# Side-chain changes in a minibinder against a bacterial cyclic nucleotide-binding domain

The target is a bacterial cyclic nucleotide-binding domain-containing protein.

Target sequence: MFTVIEKVIFLQNVDVFSEVSTEQLAYLAVISEEVPFPTEGTIYREQDPPDAMYLVLEGRVRLHRDSLEVTVAGPGDPFGTWALFDDEPRVVTATALEETRLLRIDREDFIDLLAENVQITQGVLKALARRLHGLIGRVGVEPGGRRERV

Starting binder sequence: NDELLQLYDKVLKKIEEFLDFLKDNGHSPSPSPKTKRIFQRLFRPLIRAYDAFLKFAGFYLYFNDDNFHPVKQ

In silico complex, binder last:
């Protein structure tokens, strides 16, 4: 349904891929899969193994824990991204709020791509470093300065 | 917070180690099974360190930063 070029445009908005060139994002698009979910369809449940990340192409996904809503993902929003990296079980349930189409990147396919592609891996590591720096700045602790928050 | 800075420094050091491995060993379009095993041995400790940082910072940021959504990481 979506072309590789259209998928690349969606993938450009994923933070961990922000240092990956457009050419290299095409490899991610190629290993990805479009998956449909009906209204109230369950994408994954809390405590499921981390098997994939998703990105909303059309529709809306509720991320929730029991009846408590954590957030809603709409078109262009990734979710479950850390499942590409982490061994920990899912911490929330993802449920389609309407008929929804997602881009799915399988965890093992992603790791295989990283192991075989130096440039993609370098981009991902640079993005992880930049996010790490941004996060420590948001708690008020700069690498060259210090503020205790906890 | 000294613990958070220590986690931050640990993650950055592991990223550097991984980048060094990639420079030395990531040239082949089809890496050997041994090279893939070493990739995983470097990858897992990095992710564990990063996850420890995210859990510590993410819990803190969740309560102190409305724009942070730990489930999207």
């Amino acid at each position: 349904m979506f072309t590789v070029i259209e998928k690349v445009i969606f993938l450009q908005n994923v933070d961990v891929f922000s240092e990956v060139s457009t050419e290299q994002l095409a490899y991610l698009a190629v290993i990805s899969e479009e998956v449909p979910f009906p209204t109230e369809g369950t994408i994954y449940r809390e405590q499921d193994p981390p098997d994939a990340m998703y990105l909303v192409l059309e529709g809306r996904v509720r991320l929730h824990r029991d009846s408590l809503e954590v957030t809603v993902a709409g078109p262009g929003d990734p979710f479950g991204t850390w499942a590409l990296f982490d061994d920990e079980p899912r911490v929330v349930t993802a449920t389609a709020l309407e008929e929804t189409r997602l881009l799915r990147i399988d965890r093992e396919d992603f790791i295989d791509l990283l192991a075989e592609n130096v440039q993609i891996t370098q981009g991902v590591l640079k993005a992880l470093a930049r996010r790490l720096h941004g996060l420590i700045g948001r708690v008020g602790v700069e690498p060259g300065g210090r503020r205790e928050r906890v | 917070n000294d613990e958070l800075l220590q986690l931050y420094d640990k993650v950055l050091k592991k990223i550097e180690e991984f980048l060094d491995f990639l420079k030395d060993n990531g040239h082949s379009p089809s890496p050997s099974p041994k090279t893939k095993r070493i990739f995983q041995r470097l990858f897992r400790p990095l992710i564990r360190a990063y996850d420890a940082f995210l859990k510590f910072a993410g819990f803190y940021l969740y309560f102190n930063d409305d724009n942070f959504h730990p489930v999207k990481q």

All structures here are computed rather than measured, so every effect on binding is a prediction.

## Trial 1: F43Y, Y50Q, Q73K

With F43Y, Y50Q and Q73K, the binder ranks far lower than the starting design, which remains the reference. In the reference, F43 rests on the target's F85 and I111, while Y50 lies against target W82, L128 and L132 and hydrogen-bonds to the backbone of both leucines. Glutamine lacks the ring that fills this hydrophobic site, but the variant cannot be placed reliably and no single change can be blamed.

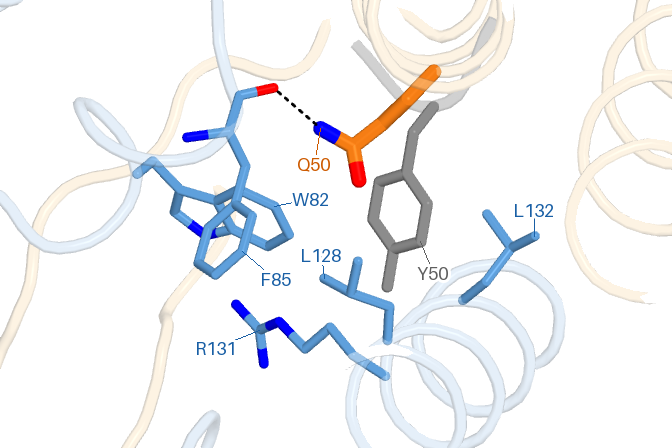
Y50Q near target W82, F85, L128, R131 and L132, with the old side chain gray, the new one orange and target residues blue. Only one of the repeated predictions is pictured each time, with dashes for its possible hydrogen bonds; the text goes by what most predictions agree on, which may be fewer bonds.

## Trial 2: D2W, Y50W, F68Y

The predicted effect of D2W, Y50W and F68Y is strongly negative. Tryptophan keeps Y50's packing partners and adds target R131, but loses the backbone hydrogen bonds, suggesting that a ring alone is insufficient. The binder shifts, its D51 loses a hydrogen bond to target W82, and neither W2 nor Y68 holds a contact.

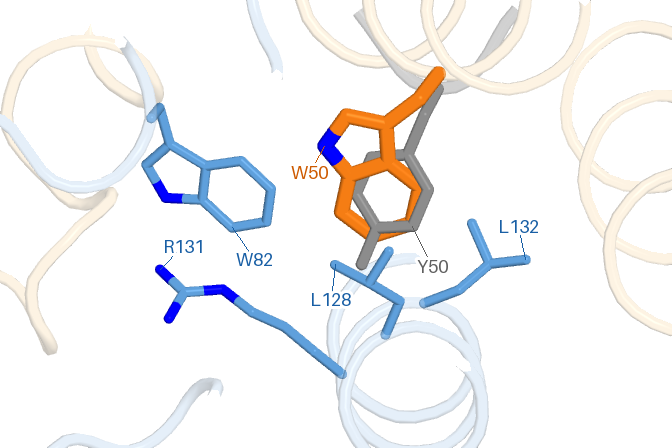
Y50W beside target W82, L128, R131 and L132.

## Trial 3: P31F, F39M, F56W, Q73Y

Combining P31F, F39M, F56W and Q73Y lowers the ranking. At the binder's tail, Y73 trades a backbone bond to target W82 for contacts including V70, G80, V91 and V92. In helix 2, however, M39 loses phenylalanine's contact with target L114, and F43 leaves I111 for L114 as the binder moves. Disturbed helix packing may outweigh the tail's gains.

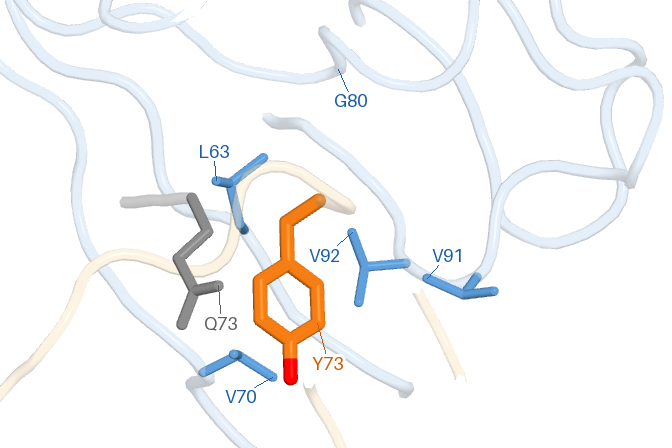
Q73Y with target L63, V70, G80, V91 and V92, the old binder superimposed on the new pose.

## Trial 4: L5N, L22K, D51R, F56I

The variant carrying L5N, L22K, D51R and F56I is predicted to bind much more weakly, with no dependable pose. In the reference's first helix, L5 touches target I136 and V141, and L22 touches V118, T121 and Q122. Polar replacements plausibly suit these largely nonpolar patches poorly, although reversing the charge of D51, the partner of target W82, could also contribute.

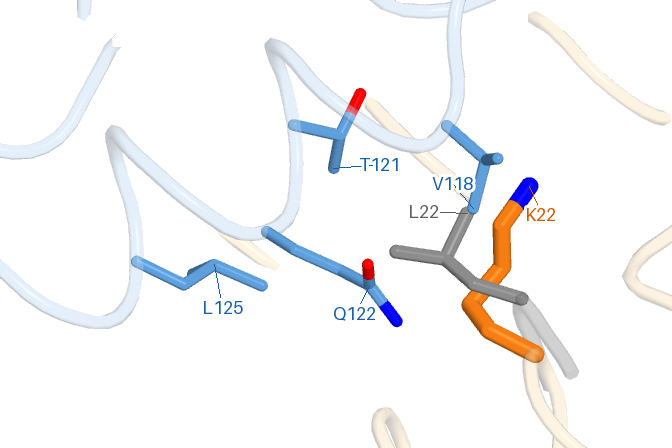
L22K near target V118, T121, Q122 and L125.

## Trial 5: H27V, Y50M, L54M, F68W

Together, H27V, Y50M, L54M and F68W rank far lower and leave the binder's placement uncertain. Binder Y50 and L54 both lean on target W82 in the reference. Methionine preserves hydrophobicity but supplies neither ring nor hydroxyl at position 50, a likely though unisolated cause.

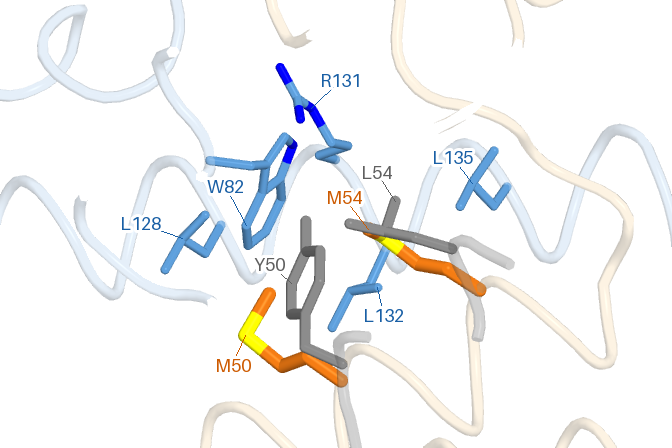
Y50M and L54M near target W82, L128, R131, L132 and L135.

## Trial 6: K13D, N67E, V71I

K13D, N67E and V71I rank higher and are carried forward as the new reference. None of the new side chains holds a steady contact, and I71 gives up valine's packing on target L63, V70 and V92. In the shifted pose, binder F18 gains target T121 while binder D65 loses its salt bridge to R138. These contacts do not readily explain the improvement.

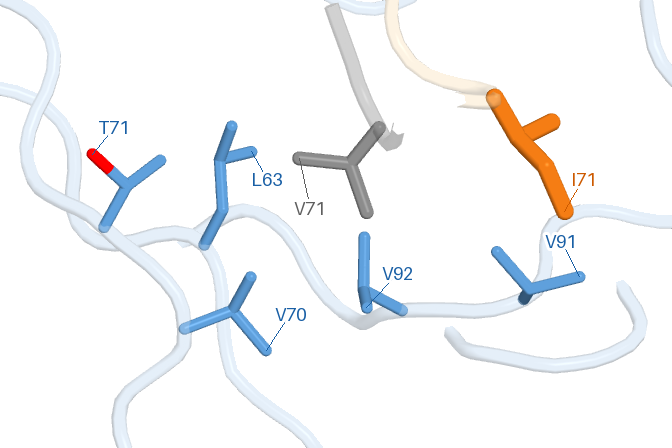
V71I with target L63, V70, T71, V91 and V92.

## Trial 7: L4M, L22I, Y60V, K72S

For L4M, L22I, Y60V and K72S, the predicted effect is strongly negative. Binder M4 still meets target I136 and V139, and I22 retains leucine's partners. S72 loses a backbone hydrogen bond to target G80, and the pose shifts, giving helix 3 new contacts. Little here accounts for so large a drop.

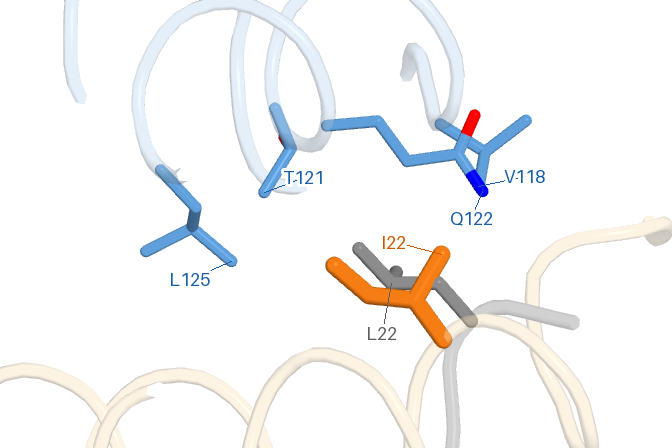
L22I beside target V118, T121, Q122 and L125.

## Trial 8: Y50D, L54F, Q73R

A far lower ranking follows Y50D, L54F and Q73R, and no reliable complex emerges. Binder L54 and Q73 only graze the target in the reference, which makes Y50D the likeliest cause. Aspartate would put a short, charged group among target W82, L128 and L132, where shedding water is costly.

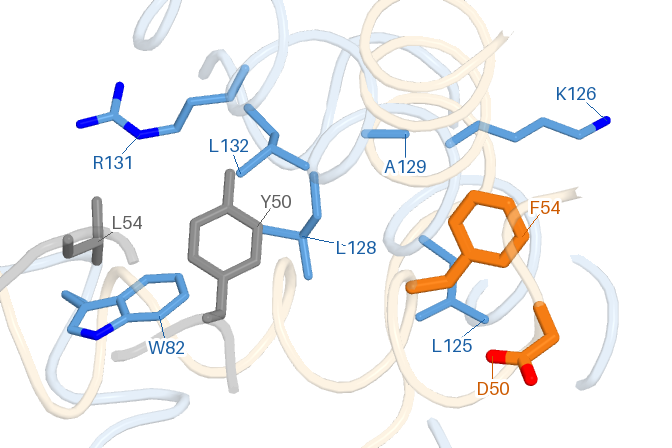
Y50D and L54F, overlaid on the earlier pose, with target W82, L125, K126, L128, A129, R131 and L132.

## Trial 9: V11I, D51R, F68L

With V11I, D51R and F68L, the design is predicted to bind more weakly. Binder I11 keeps target L132, and L68 stays free. R51 replaces a like-charge approach to target D86 with a salt bridge, but forfeits the hydrogen bond to W82. The pose also shifts, separating binder R44 from target F85 and D87, and binder K55 from E88. The new charge pair apparently fails to repay these losses.

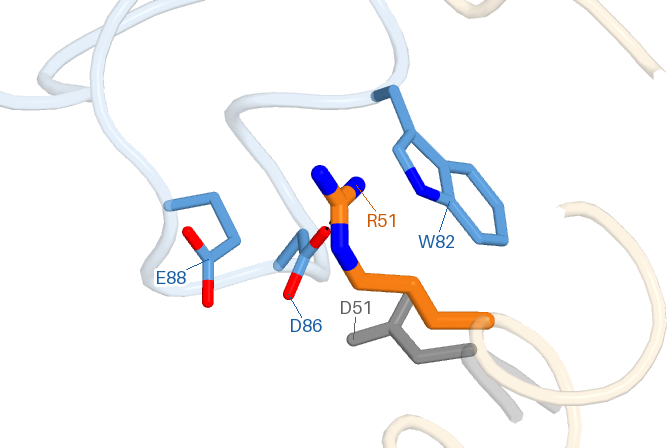
D51R beside target W82, D86 and E88.

## Trial 10: S28N, K36R, F59L, F68P

S28N, K36R, F59L and F68P have a positive predicted effect, and all join the reference. Unlike serine, binder N28 engages target E116 and N117 and hydrogen-bonds to the V118 backbone. R36 exchanges lysine's salt bridge to target E116 for bridges to E108 and D112, suiting arginine's broad charged group, and also lies on I111. Binder L59 and P68 reach target L135 and L63, respectively, from previously unengaged positions. Any of these gains could contribute.

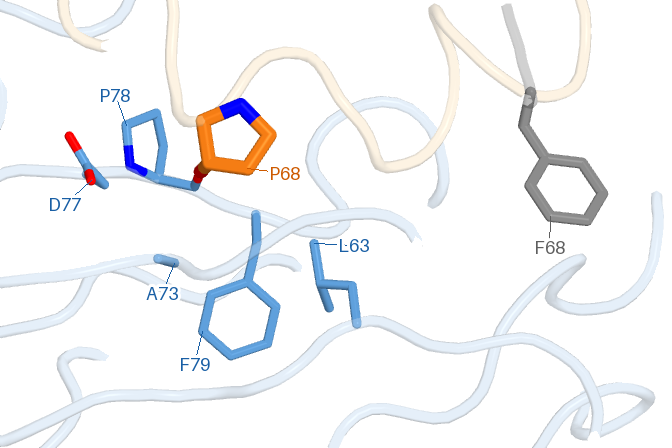
F68P with target L63, A73, D77, P78 and F79, the old binder superimposed on the new pose.

## Trial 11: L61E, F63H, N64K

L61E, F63H and N64K leave the ranking essentially unchanged and are not retained. In helix 3, E61 swaps packing on target V91 for a salt bridge to R65, H63 leaves L135 for W82 and R131, and K64 pairs with D86. The polar gains may merely offset the lost hydrophobic contacts and the cost of desolvation.

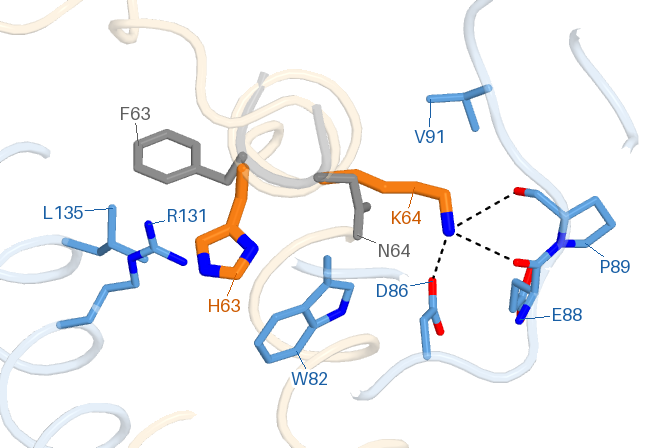
N64K and F63H with target W82, D86, E88, P89, V91, R131 and L135.

## Trial 12: K23H, P31Y, R44V

The design with K23H, P31Y and R44V ranks lower. Valine cannot reproduce binder R44's hydrogen bond to the target's F85 backbone or its salt bridge to D87, and removing a like charge near target R107 seems not to compensate. Binder Y31 also loses proline's contact with target E116, and nearby N28 disengages.

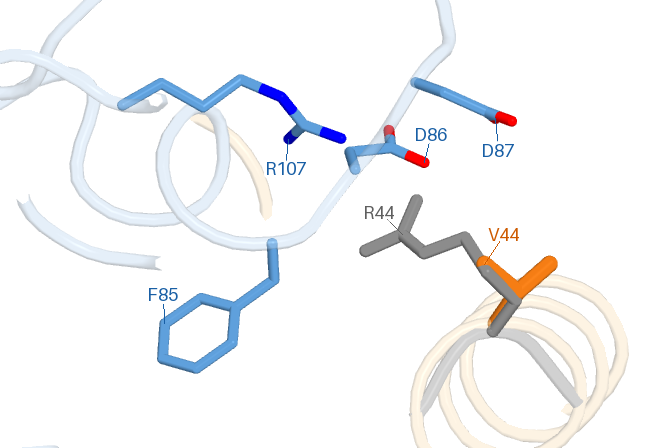
R44V near target F85, D86, D87 and R107.

## Trial 13: I15W, P31K, R36F, P68Y

Predicted binding is much weaker with I15W, P31K, R36F and P68Y. Binder I15 fits against target L125, L128 and A129, where tryptophan may be too bulky, and F36 cannot form arginine's salt bridges. Without a trustworthy pose, both explanations remain tentative.

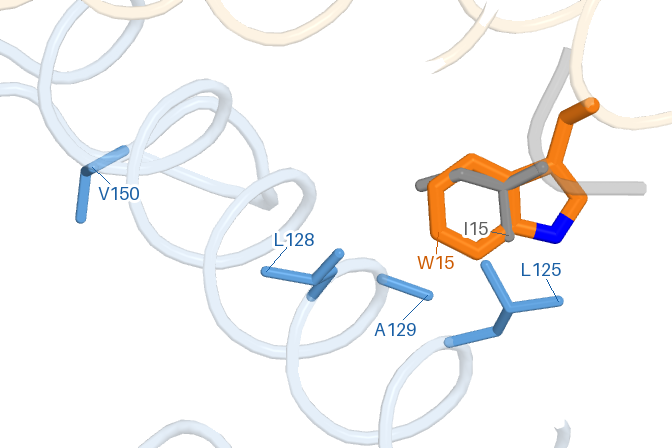
I15W near target L125, L128, A129 and V150.

## Trial 14: Y8R, F43M, F53N, L61F

Y8R, F43M, F53N and L61F rank far lower, with the binding mode unresolved. In the reference, Y8 hydrogen-bonds to target H133 and shares L132 and I136 with binder F53, while F43 covers target F85 and I111. Removing these rings together probably strips away much of the hydrophobic core of the interface.

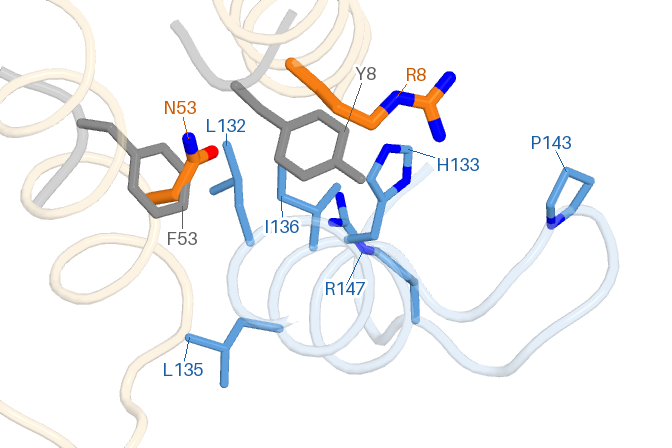
Y8R and F53N near target L132, H133, L135, I136, P143 and R147.

## Trial 15: N28S, K55R, L59F, L61P

The predicted effect of N28S, K55R, L59F and L61P is negative. Binder S28 lacks asparagine's bond to the target's V118 backbone, R55 loses the salt bridge to E88, and P61, which may distort helix 3, leaves V91. Although F59 adds target R138 and V139, the binder shifts and its D51 releases W82. Undoing two earlier changes fits their being useful but isolates neither.

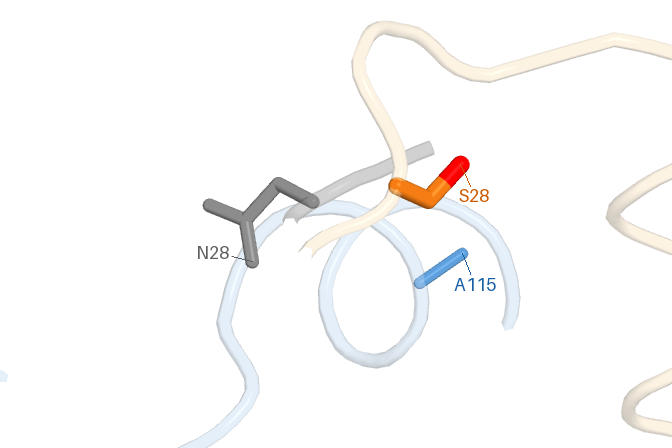
N28S near target A115, the old binder superimposed on the new pose.

## Trial 16: L22V, P31V, F63V, H69V

Introducing L22V, P31V, F63V and H69V gives a lower ranking. Binder V31 and V63 keep their partners, and V69 gains target R138. The shorter V22 no longer reaches target T121, binder F18 loses it too, and N28 leaves target E116 and N117. Looser packing around the end of helix 1 is a plausible cause.

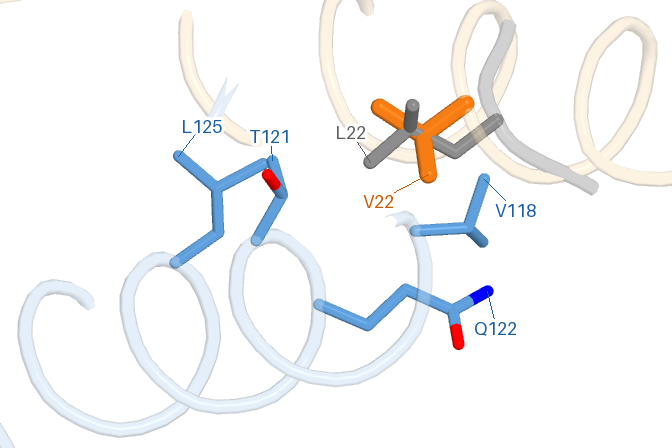
L22V beside target V118, T121, Q122 and L125.

## What the predictions favor

The best design is that of trial 10, which carries K13D, S28N, K36R, F59L, N67E, F68P and V71I and ranks far higher than the start.

Final binder sequence: NDELLQLYDKVLDKIEEFLDFLKDNGHNPSPSPKTRRIFQRLFRPLIRAYDAFLKFAGLYLYFNDDEPHPIKQ

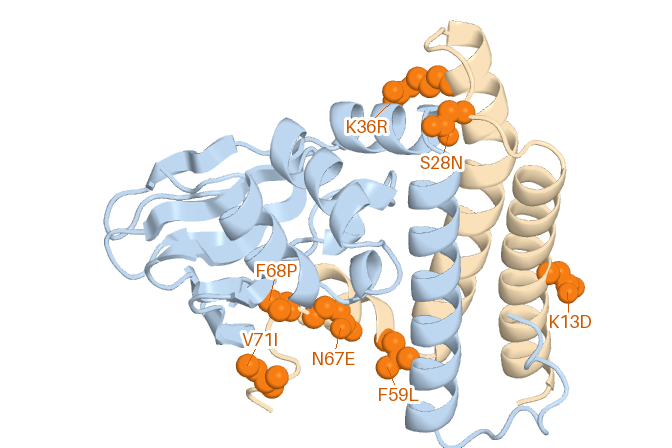
The final complex, with the target pale blue, the binder pale orange and side chains differing from the start as orange spheres.

Because changes always came in groups, preferences at single positions are inferences. The predictions favor a hydrophobic face spanning binder helices 1 and 2. Tyrosine at position 50 is best supported, combining packing on target W82, L128 and L132 with backbone hydrogen bonds; every variant replacing it ranks far lower. Around it, aromatic Y8, F18, F39, F43 and F53 and aliphatic L5, I15 and L22 cover the target's helices.

At the rim, the favored binder has asparagine at 28 for the target's V118 backbone, proline at 31 against E116, arginine at 36 for E108 and D112, arginine at 44 for F85 and D87, and aspartate at 51 for W82. In the final model, acidic D9, D13 and E16 also pair with target R147, while L59 and P68 add small nonpolar contacts.

The predictions argue against placing polar or much bulkier residues in the hydrophobic face, and against gaining contacts in helix 3 or the tail at the expense of those made by the first two helices.